# Shaping a helical minibinder against dCTP deaminase

A phenylalanine ring, set on a strand among isoleucines and a leucine, is the landmark of the site explored here. The target is a dCTP deaminase from Alphaproteobacteria, possibly a single domain of it, and the binder is a 72-residue miniprotein. Every structure and every change in binding below comes from computer prediction, and none was measured at the bench.

Target sequence: MILNDKEIKTLSDEHQMITPFVDKSVSKGISHGLNSFGYDLRCGSEFKIFTNIKGATADPKNFSEDNFITIKGEDFILIPPNSFALASSLEYFKMPRDITGLVTAKSTYARCGLGTPPTVLEAGWHGNLVLEFSNHTSNSIKLYSNSGAAQILFFKGKQPQTSYADRKGKYQGQTGITLAKSK

Starting binder: DEDEEERRKEVIKEAKELRKILKKRLKDTDDPDERAELRYMIKYVDIAIEAFEKNKVNPDFVYNTLQGFRSQ

Modelled complex:
């Protein structure tokens, strides 16, 4: 069952599911905070911008920091044409063992041609979320720091037999921008 | 090796020339949004030059971004 605003608020107030938690929609600029059936999360001010490499192969089993320019502390970045950037969520998430989350794009950015691949917050996972933003256009796209960046829907199910923590998931407890891991 | 090093020097030279162009454009505009974008581009170029000089980034990593800044 999808969680509504009351359920999201209760889990955040009592179980720190979302920290910091903004218990209403803040609509000034690019919106963030609590919605009727979801939460608009923010990204921070650290970004890793991928530079397109002629002739190189991106290997998820061997993906190095050398593929990125890191920019910190700016009010925004420009995501280059036909490239992508990584960010970290401002919020720290602590997922209950019977709740999973699905990240979706914010319409404001999607209408500018910015792609936000859906990702899953697994039940029992905790950490800052790594956000991925792809620019499919021939123009740079501006991505604002410390501002609404993506939307999360939360779903309650029956408690799973094995949680993310039970499997010792490779991104458990992550902070900042974590690159792809094979182990 | 020698070909990679020559390519690296060429991209650094292009980055320094672009930085001069961006700084001149910044001086010539008083639009706050354009100024903010130009300051970002200059910061990006400065970081890229440092990364190339330290042999941290393949020259082709940054090339497309620099060409994008030139075409704006």
């Amino acid at each position: 069952m999808i969680l509504n605003d009351k359920e999201i608020k209760t889990l955040s107030d009592e179980h720190q599911m979302i920290t910091p938690f903004v218990d209403k929609s803040v609509s000034k600029g690019i919106s963030h905070g609590l919605n009727s059936f979801g939460y608009d999360l923010r990204c921070g001010s650290e970004f890793k911008i991928f530079t397109n490499i002629k002739g190189a192969t991106a290997d998820p089993k061997n993906f190095s920091e050398d593929n990125f320019i890191t920019i910190k502390g700016e009010d925004f970045i420009l995501i280059p044409p036909n490239s992508f950037a990584l960010a970290s969520s401002l919020e720290y998430f602590k997922m209950p063992r019977d709740i999973t989350g699905l990240v979706t794009a914010k319409s404001t950015y999607a209408r500018c041609g910015l792609g936000t691949p859906p990702t899953v917050l697994e039940a029992g996972w905790h950490g800052n979320l790594v956000l991925e933003f792809s620019n499919h256009t021939s123009n740079s796209i501006k991505l604002y720091s410390n501002s609404g960046a993506a939307q999360i829907l939360f779903f309650k199910g029956k408690q799973p037999q094995t949680s993310y923590a039970d499997r010792k998931g490779k991104y458990q407890g992550q902070t900042g921008i974590t690159l792809a891991k094979s182990k | 090796d020698e070909d990679e090093e020559e390519r690296r020097k060429e991209v650094i030279k292009e980055a320094k020339e672009l930085r001069k162009i961006l700084k001149k454009r910044l001086k010539d505009t008083d639009d706050p949004d354009e100024r903010a974008e130009l300051r970002y581009m200059i910061k990006y170029v400065d970081i890229a030059i440092e990364a190339f000089e330290k042999n941290k980034v393949n020259p082709d990593f940054v090339y497309n971004t620099l060409q994008g800044f030139r075409s704006q």

The landmark is target F76. The binder's second helix lies across it and the nearby I69, I71, I77 and L78, with salt bridges from binder E37 to target K142 and from binder K43 to target E74. The third helix touches the target's loop residues T51 and P80. Each round mutates the parent sequence, meaning the best design so far, and is judged against it.

## The strand patch and its neighboring loop

Round 1 changes F to Y at position 61, in the third helix, where the phenylalanine rests against target T51. Computed binding holds about level, so the parent sequence stays. Tyrosine keeps the T51 contact, and binder I47 picks up target I71. The ring probably does the work here, with the hydroxyl adding little.

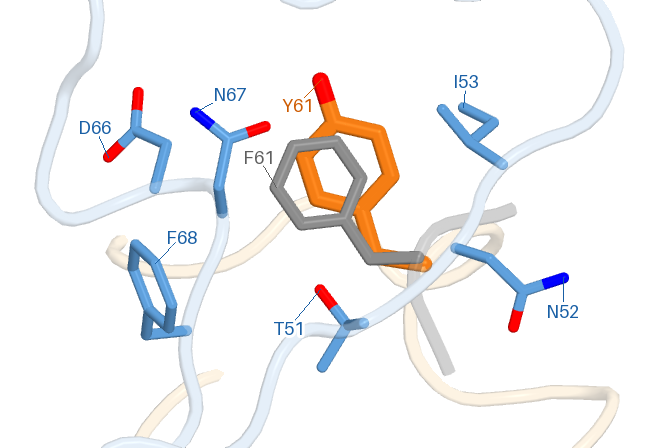
F to Y at position 61 near target T51, N52 and I53, with the old side chain in gray, the new one in orange and target residues in blue. Each close-up shows one of several predicted models, with close polar atoms joined by dashes; the discussion ignores those that don't recur across predictions.

Round 2 makes I to V at position 47, a second-helix residue that packs against target I69. Predicted affinity is higher, and the mutation joins the parent sequence. Valine touches both I69 and I71, although binder Y40 loses I71 and binder K43 loses a hydrogen bond to the backbone of target K72. The shorter branched side chain may let the helix settle more comfortably on the target's isoleucines.

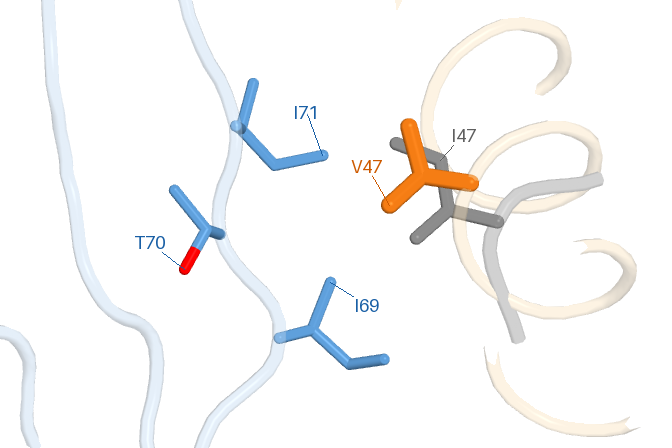
I to V at position 47, beside target I69, T70 and I71.

In round 3 the mutation is V to Y at position 62, in the third helix, where valine touches target T51. Computed binding goes down, and valine stays. Tyrosine keeps T51 and also reaches I69, so the contacts alone do not explain the drop. Its ring may be an awkward fit between the helix and the target.

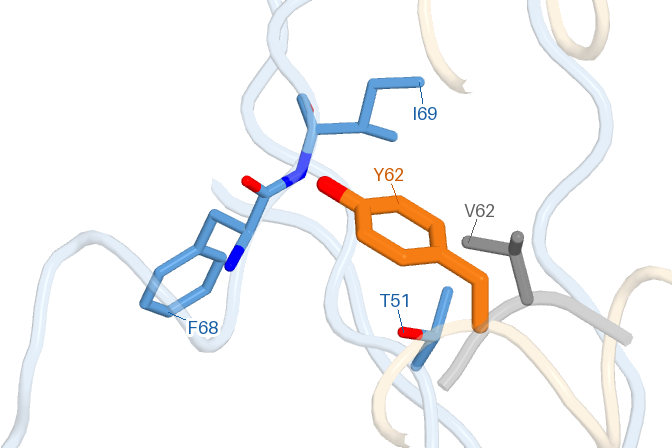
V to Y at position 62, with target T51, F68 and I69.

Round 4 tries A to I at position 36, where the second helix places a lone methyl group against target F76. Predicted affinity is far lower, and the mutation is dropped. The binder no longer has a reliably predicted placement, so there are no new contacts to read. Most likely the helix passes so close to F76 that a branched side chain cannot fit.

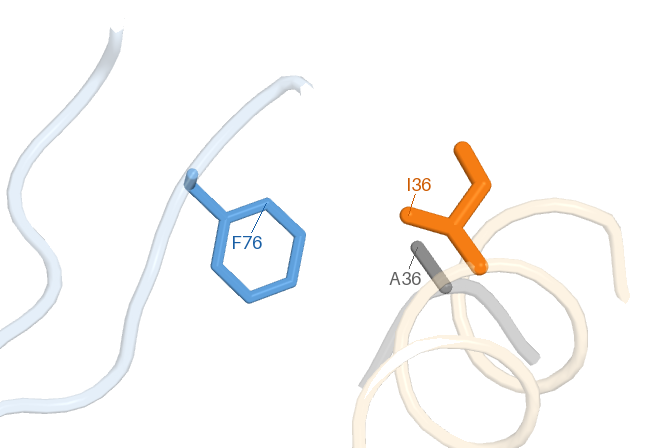
A to I at position 36, next to target F76.

Round 5 combines D to E at position 3, E to D at position 17 and V to I at position 47. The first two sit in the first helix, without lasting target contacts, while the valine touches target I69 and I71. Computed binding goes down, and none of the three is kept. The new acidic residues still make no contact. Isoleucine touches only I69, and the Y40 and K43 contacts lost in round 2 return. Since this reverses that round's mutation, position 47 is the likeliest cause, though the other two may contribute.

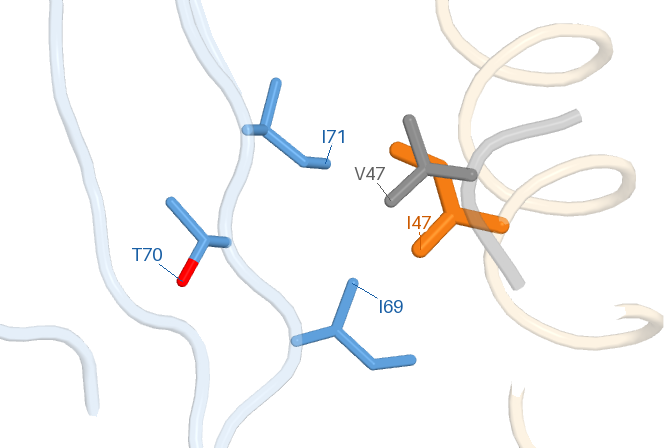
V to I at position 47, beside target I69, T70 and I71.

## The center of the second helix

Round 6 makes Y to K at position 40, whose ring lies against target F76, I77 and L78. The result is a large fall in computed binding, and tyrosine is retained. No dependable binding arrangement emerges. A flexible, charged lysine is presumably a poor substitute for a broad ring on this greasy surface.

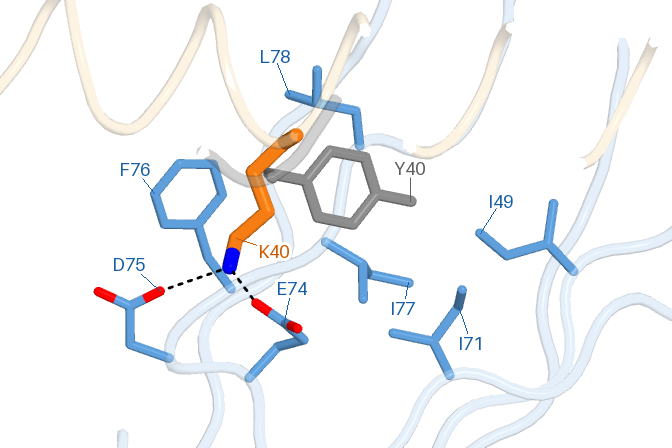
Y to K at position 40, among target I71, F76, I77 and L78.

Round 7 changes A to L at position 48, where alanine just grazes target I69. Predicted affinity comes out lower, leaving the parent sequence as it was. Leucine also only grazes I69, but its neighbors rearrange. Binder Y40 gains target I71, M41 gains L78 and K43 regains its bond to the K72 backbone, while K43 stops packing on E74 and V47 loses I71. The extra bulk may nudge the helix without adding useful contact of its own.

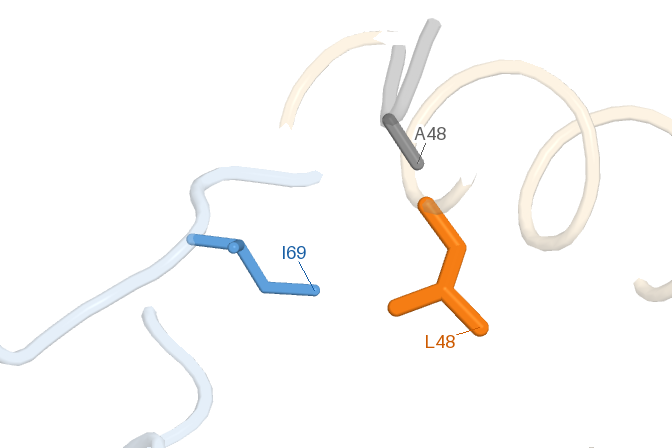
A to L at position 48, near target I69.

Round 8 brings Y to E at position 40, again replacing the ring that covers target F76, I77 and L78. Computed binding goes down sharply, and the mutation is discarded. As with lysine, the prediction cannot place the binder with confidence. Opposite charges give the same outcome, which suggests that the problem is trading an aromatic surface for a charge of either sign.

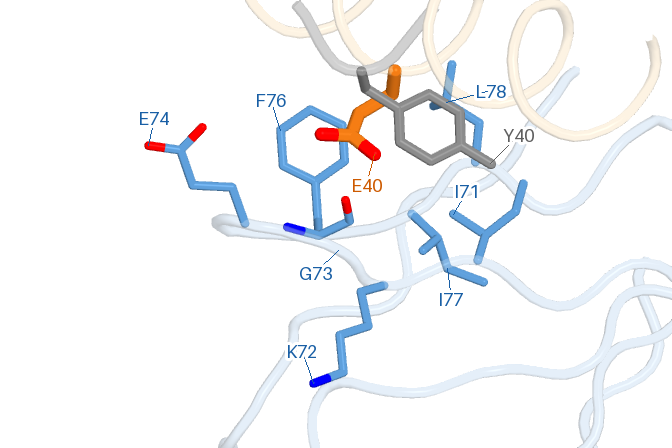
Y to E at position 40, with target I71, E74, F76, I77 and L78.

## The flanks of the interface

Round 9 tests D to E at position 3 alone, a first-helix site with no persistent target contact. Predicted affinity is essentially unchanged, so the parent sequence keeps aspartate. Glutamate makes no contact either. This mutation was therefore probably a bystander in round 5.

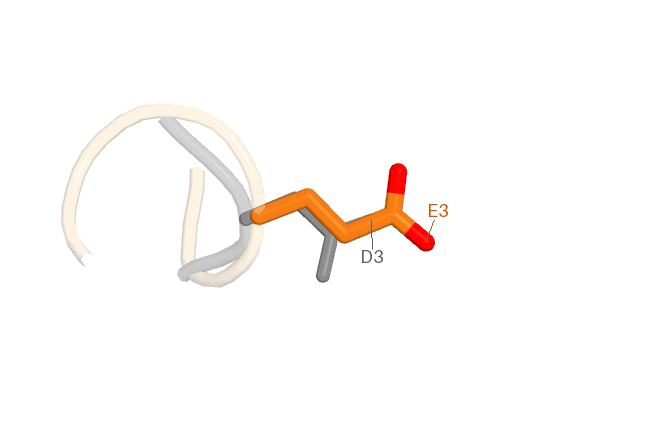
D to E at position 3, with no target residue close enough to draw.

Round 10 makes N to D at position 58, G to S at position 68 and S to K at position 71. Binder N58, in the loop before the third helix, touches target I53, while the other two lie in that helix without stable contacts. Computed binding goes up, and all three are carried forward.

Binder D58 now forms backbone-to-backbone hydrogen bonds with target T51 and N52, makes a further hydrogen bond to N52, and packs against N52 and K54. Binder S68 brushes target P81 and S140, and binder K71 stays clear. Elsewhere, binder D60 gains a salt bridge to target K54, and target I71 passes from binder V47 to Y40. An acidic loop pairing with a lysine-bearing target loop is a plausible explanation, but no mutation was tested alone, so the credit belongs to the set.

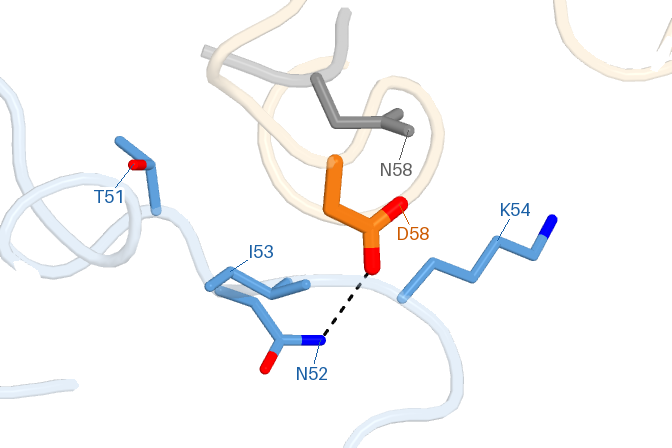
N to D at position 58, beside target T51, N52, I53 and K54.

Round 11 changes I to V at position 49, a second-helix residue with no sustained target contact. Computed binding barely moves, and isoleucine stays. Valine makes no contact either, and the binder seems to tolerate losing one carbon here.

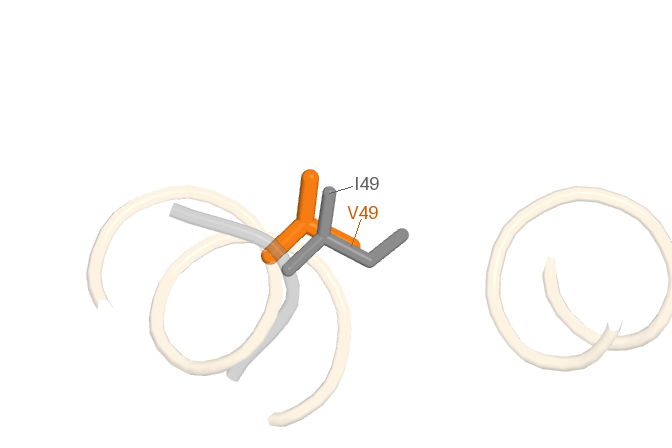
I to V at position 49, with no target residue within drawing range.

## The second helix near the target's isoleucines

In round 12 the mutation is Y to F at position 44, where tyrosine packs against target I49, I69 and I71. Predicted affinity is lower, so tyrosine remains. Phenylalanine keeps I49 and I69 but loses I71. Binder V47 gains that residue as Y40 loses it, and binder F61 and V62 lose target N52 and T51, respectively. The hydroxyl has no evident hydrogen-bond partner on the target, but it may help position the ring and, through it, both helices.

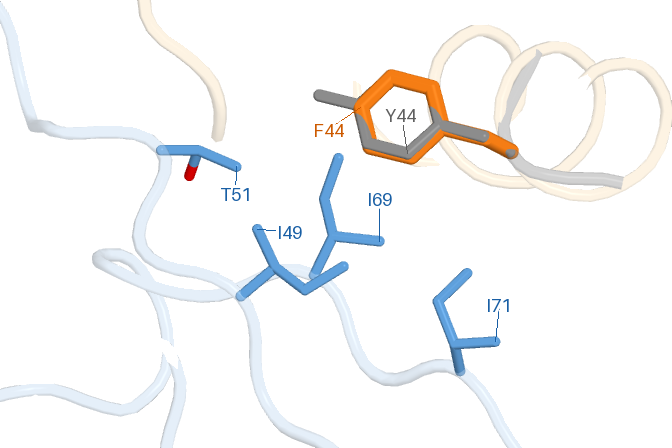
Y to F at position 44, with target I49, T51, I69 and I71.

Round 13 makes V to I at position 45, which has no regular contact with the target. Computed binding goes up, and isoleucine enters the parent sequence. It makes no target contact either, and binder V62 loses target T51, so the contacts do not explain the gain. Better packing within the binder is one possibility.

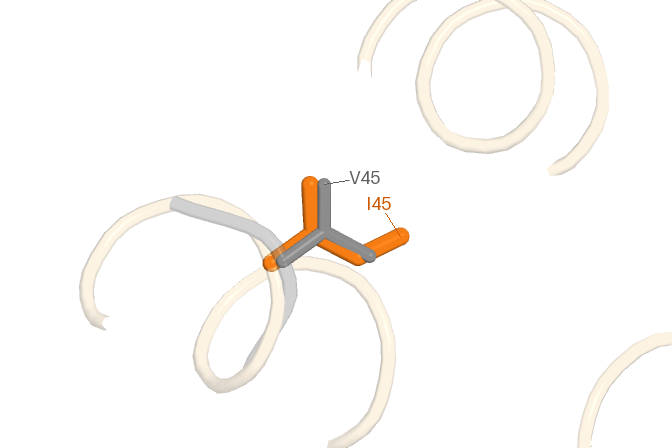
V to I at position 45, with no target residue near enough to show.

Round 14 tries A to R at position 51, where the binder's alanine lightly touches target I69. Predicted affinity is much lower, and the mutation is set aside. Arginine packs against target D66 and hydrogen-bonds to the backbone of D66 and F68, but the binder now sits in a different pose. The long side chain probably cannot fit the original arrangement, and its new bonds do not compensate.

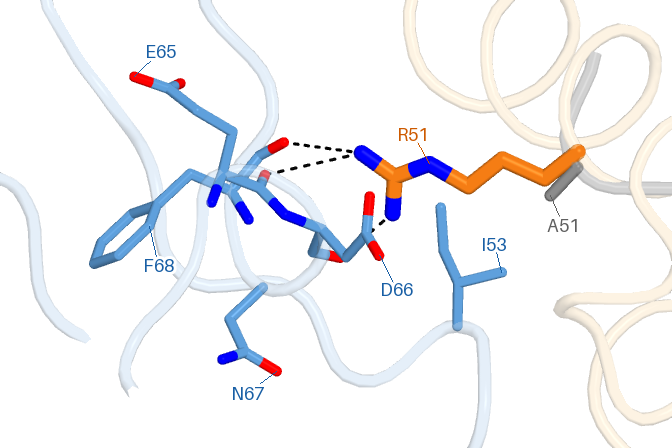
A to R at position 51 near target E65, D66 and F68, with the old binder laid onto the new pose.

Round 15 makes A to F at position 51, replacing the same light touch on target I69. Computed binding goes down steeply, and alanine stays. Phenylalanine packs against target D66, F68 and I69. Binder K43 gains a salt bridge to E74, V47 gains I71 and D58 gains a backbone bond to N52. However, binder Y40 loses I71, and binder K56 loses both its packing and its salt bridge with D66. Two chemically different large residues fare badly here, which points to limited room.

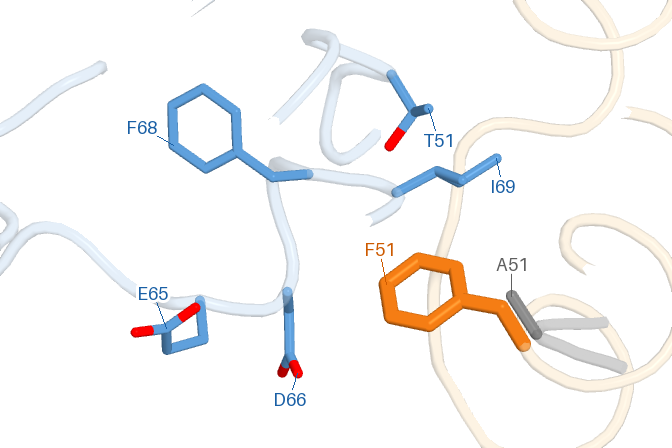
A to F at position 51, with target D66, F68 and I69.

## The assembled interface

The best design is the one from round 13, carrying V47, D58, S68, K71 and I45. Its predicted affinity is far higher than that of the starting binder, and its interface is modelled with confidence.

Final binder: DEDEEERRKEVIKEAKELRKILKKRLKDTDDPDERAELRYMIKYIDVAIEAFEKNKVDPDFVYNTLQSFRKQ

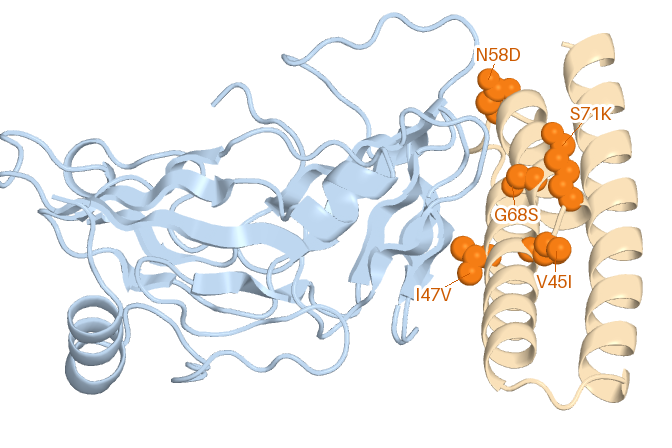
The whole final complex, with the target in pale blue, the binder in pale orange and side chains that differ from the start as orange spheres.

## What this target wants from a binder

The predictions favor a helix that covers the hydrophobic strands with two tyrosines: binder Y40 on target I71, F76, I77 and L78, and binder Y44 on target I49, I69 and I71. Around them, they favor compact side chains, with alanine at 36 against F76, valine at 47 against I69, and alanines at 48 and 51. Isoleucine is preferred to valine at 45, although it makes no steady target contact.

Beside this patch, an aromatic ring at binder position 61 rests on target T51, with phenylalanine and tyrosine about equal when compared. The favored design also has binder D58, introduced together with S68 and K71, bonding to the target's T51 and N52 loop. Salt bridges line the rim, from binder E37, K56 and D60 to target K142, D66 and K54, though their separate contributions are untested.

The predictions argue against a charge at binder position 40, removing the hydroxyl at 44, and adding bulk at 36, 47, 48, 51 or 62. On this surface, a larger side chain can touch more of the target and still lower computed binding.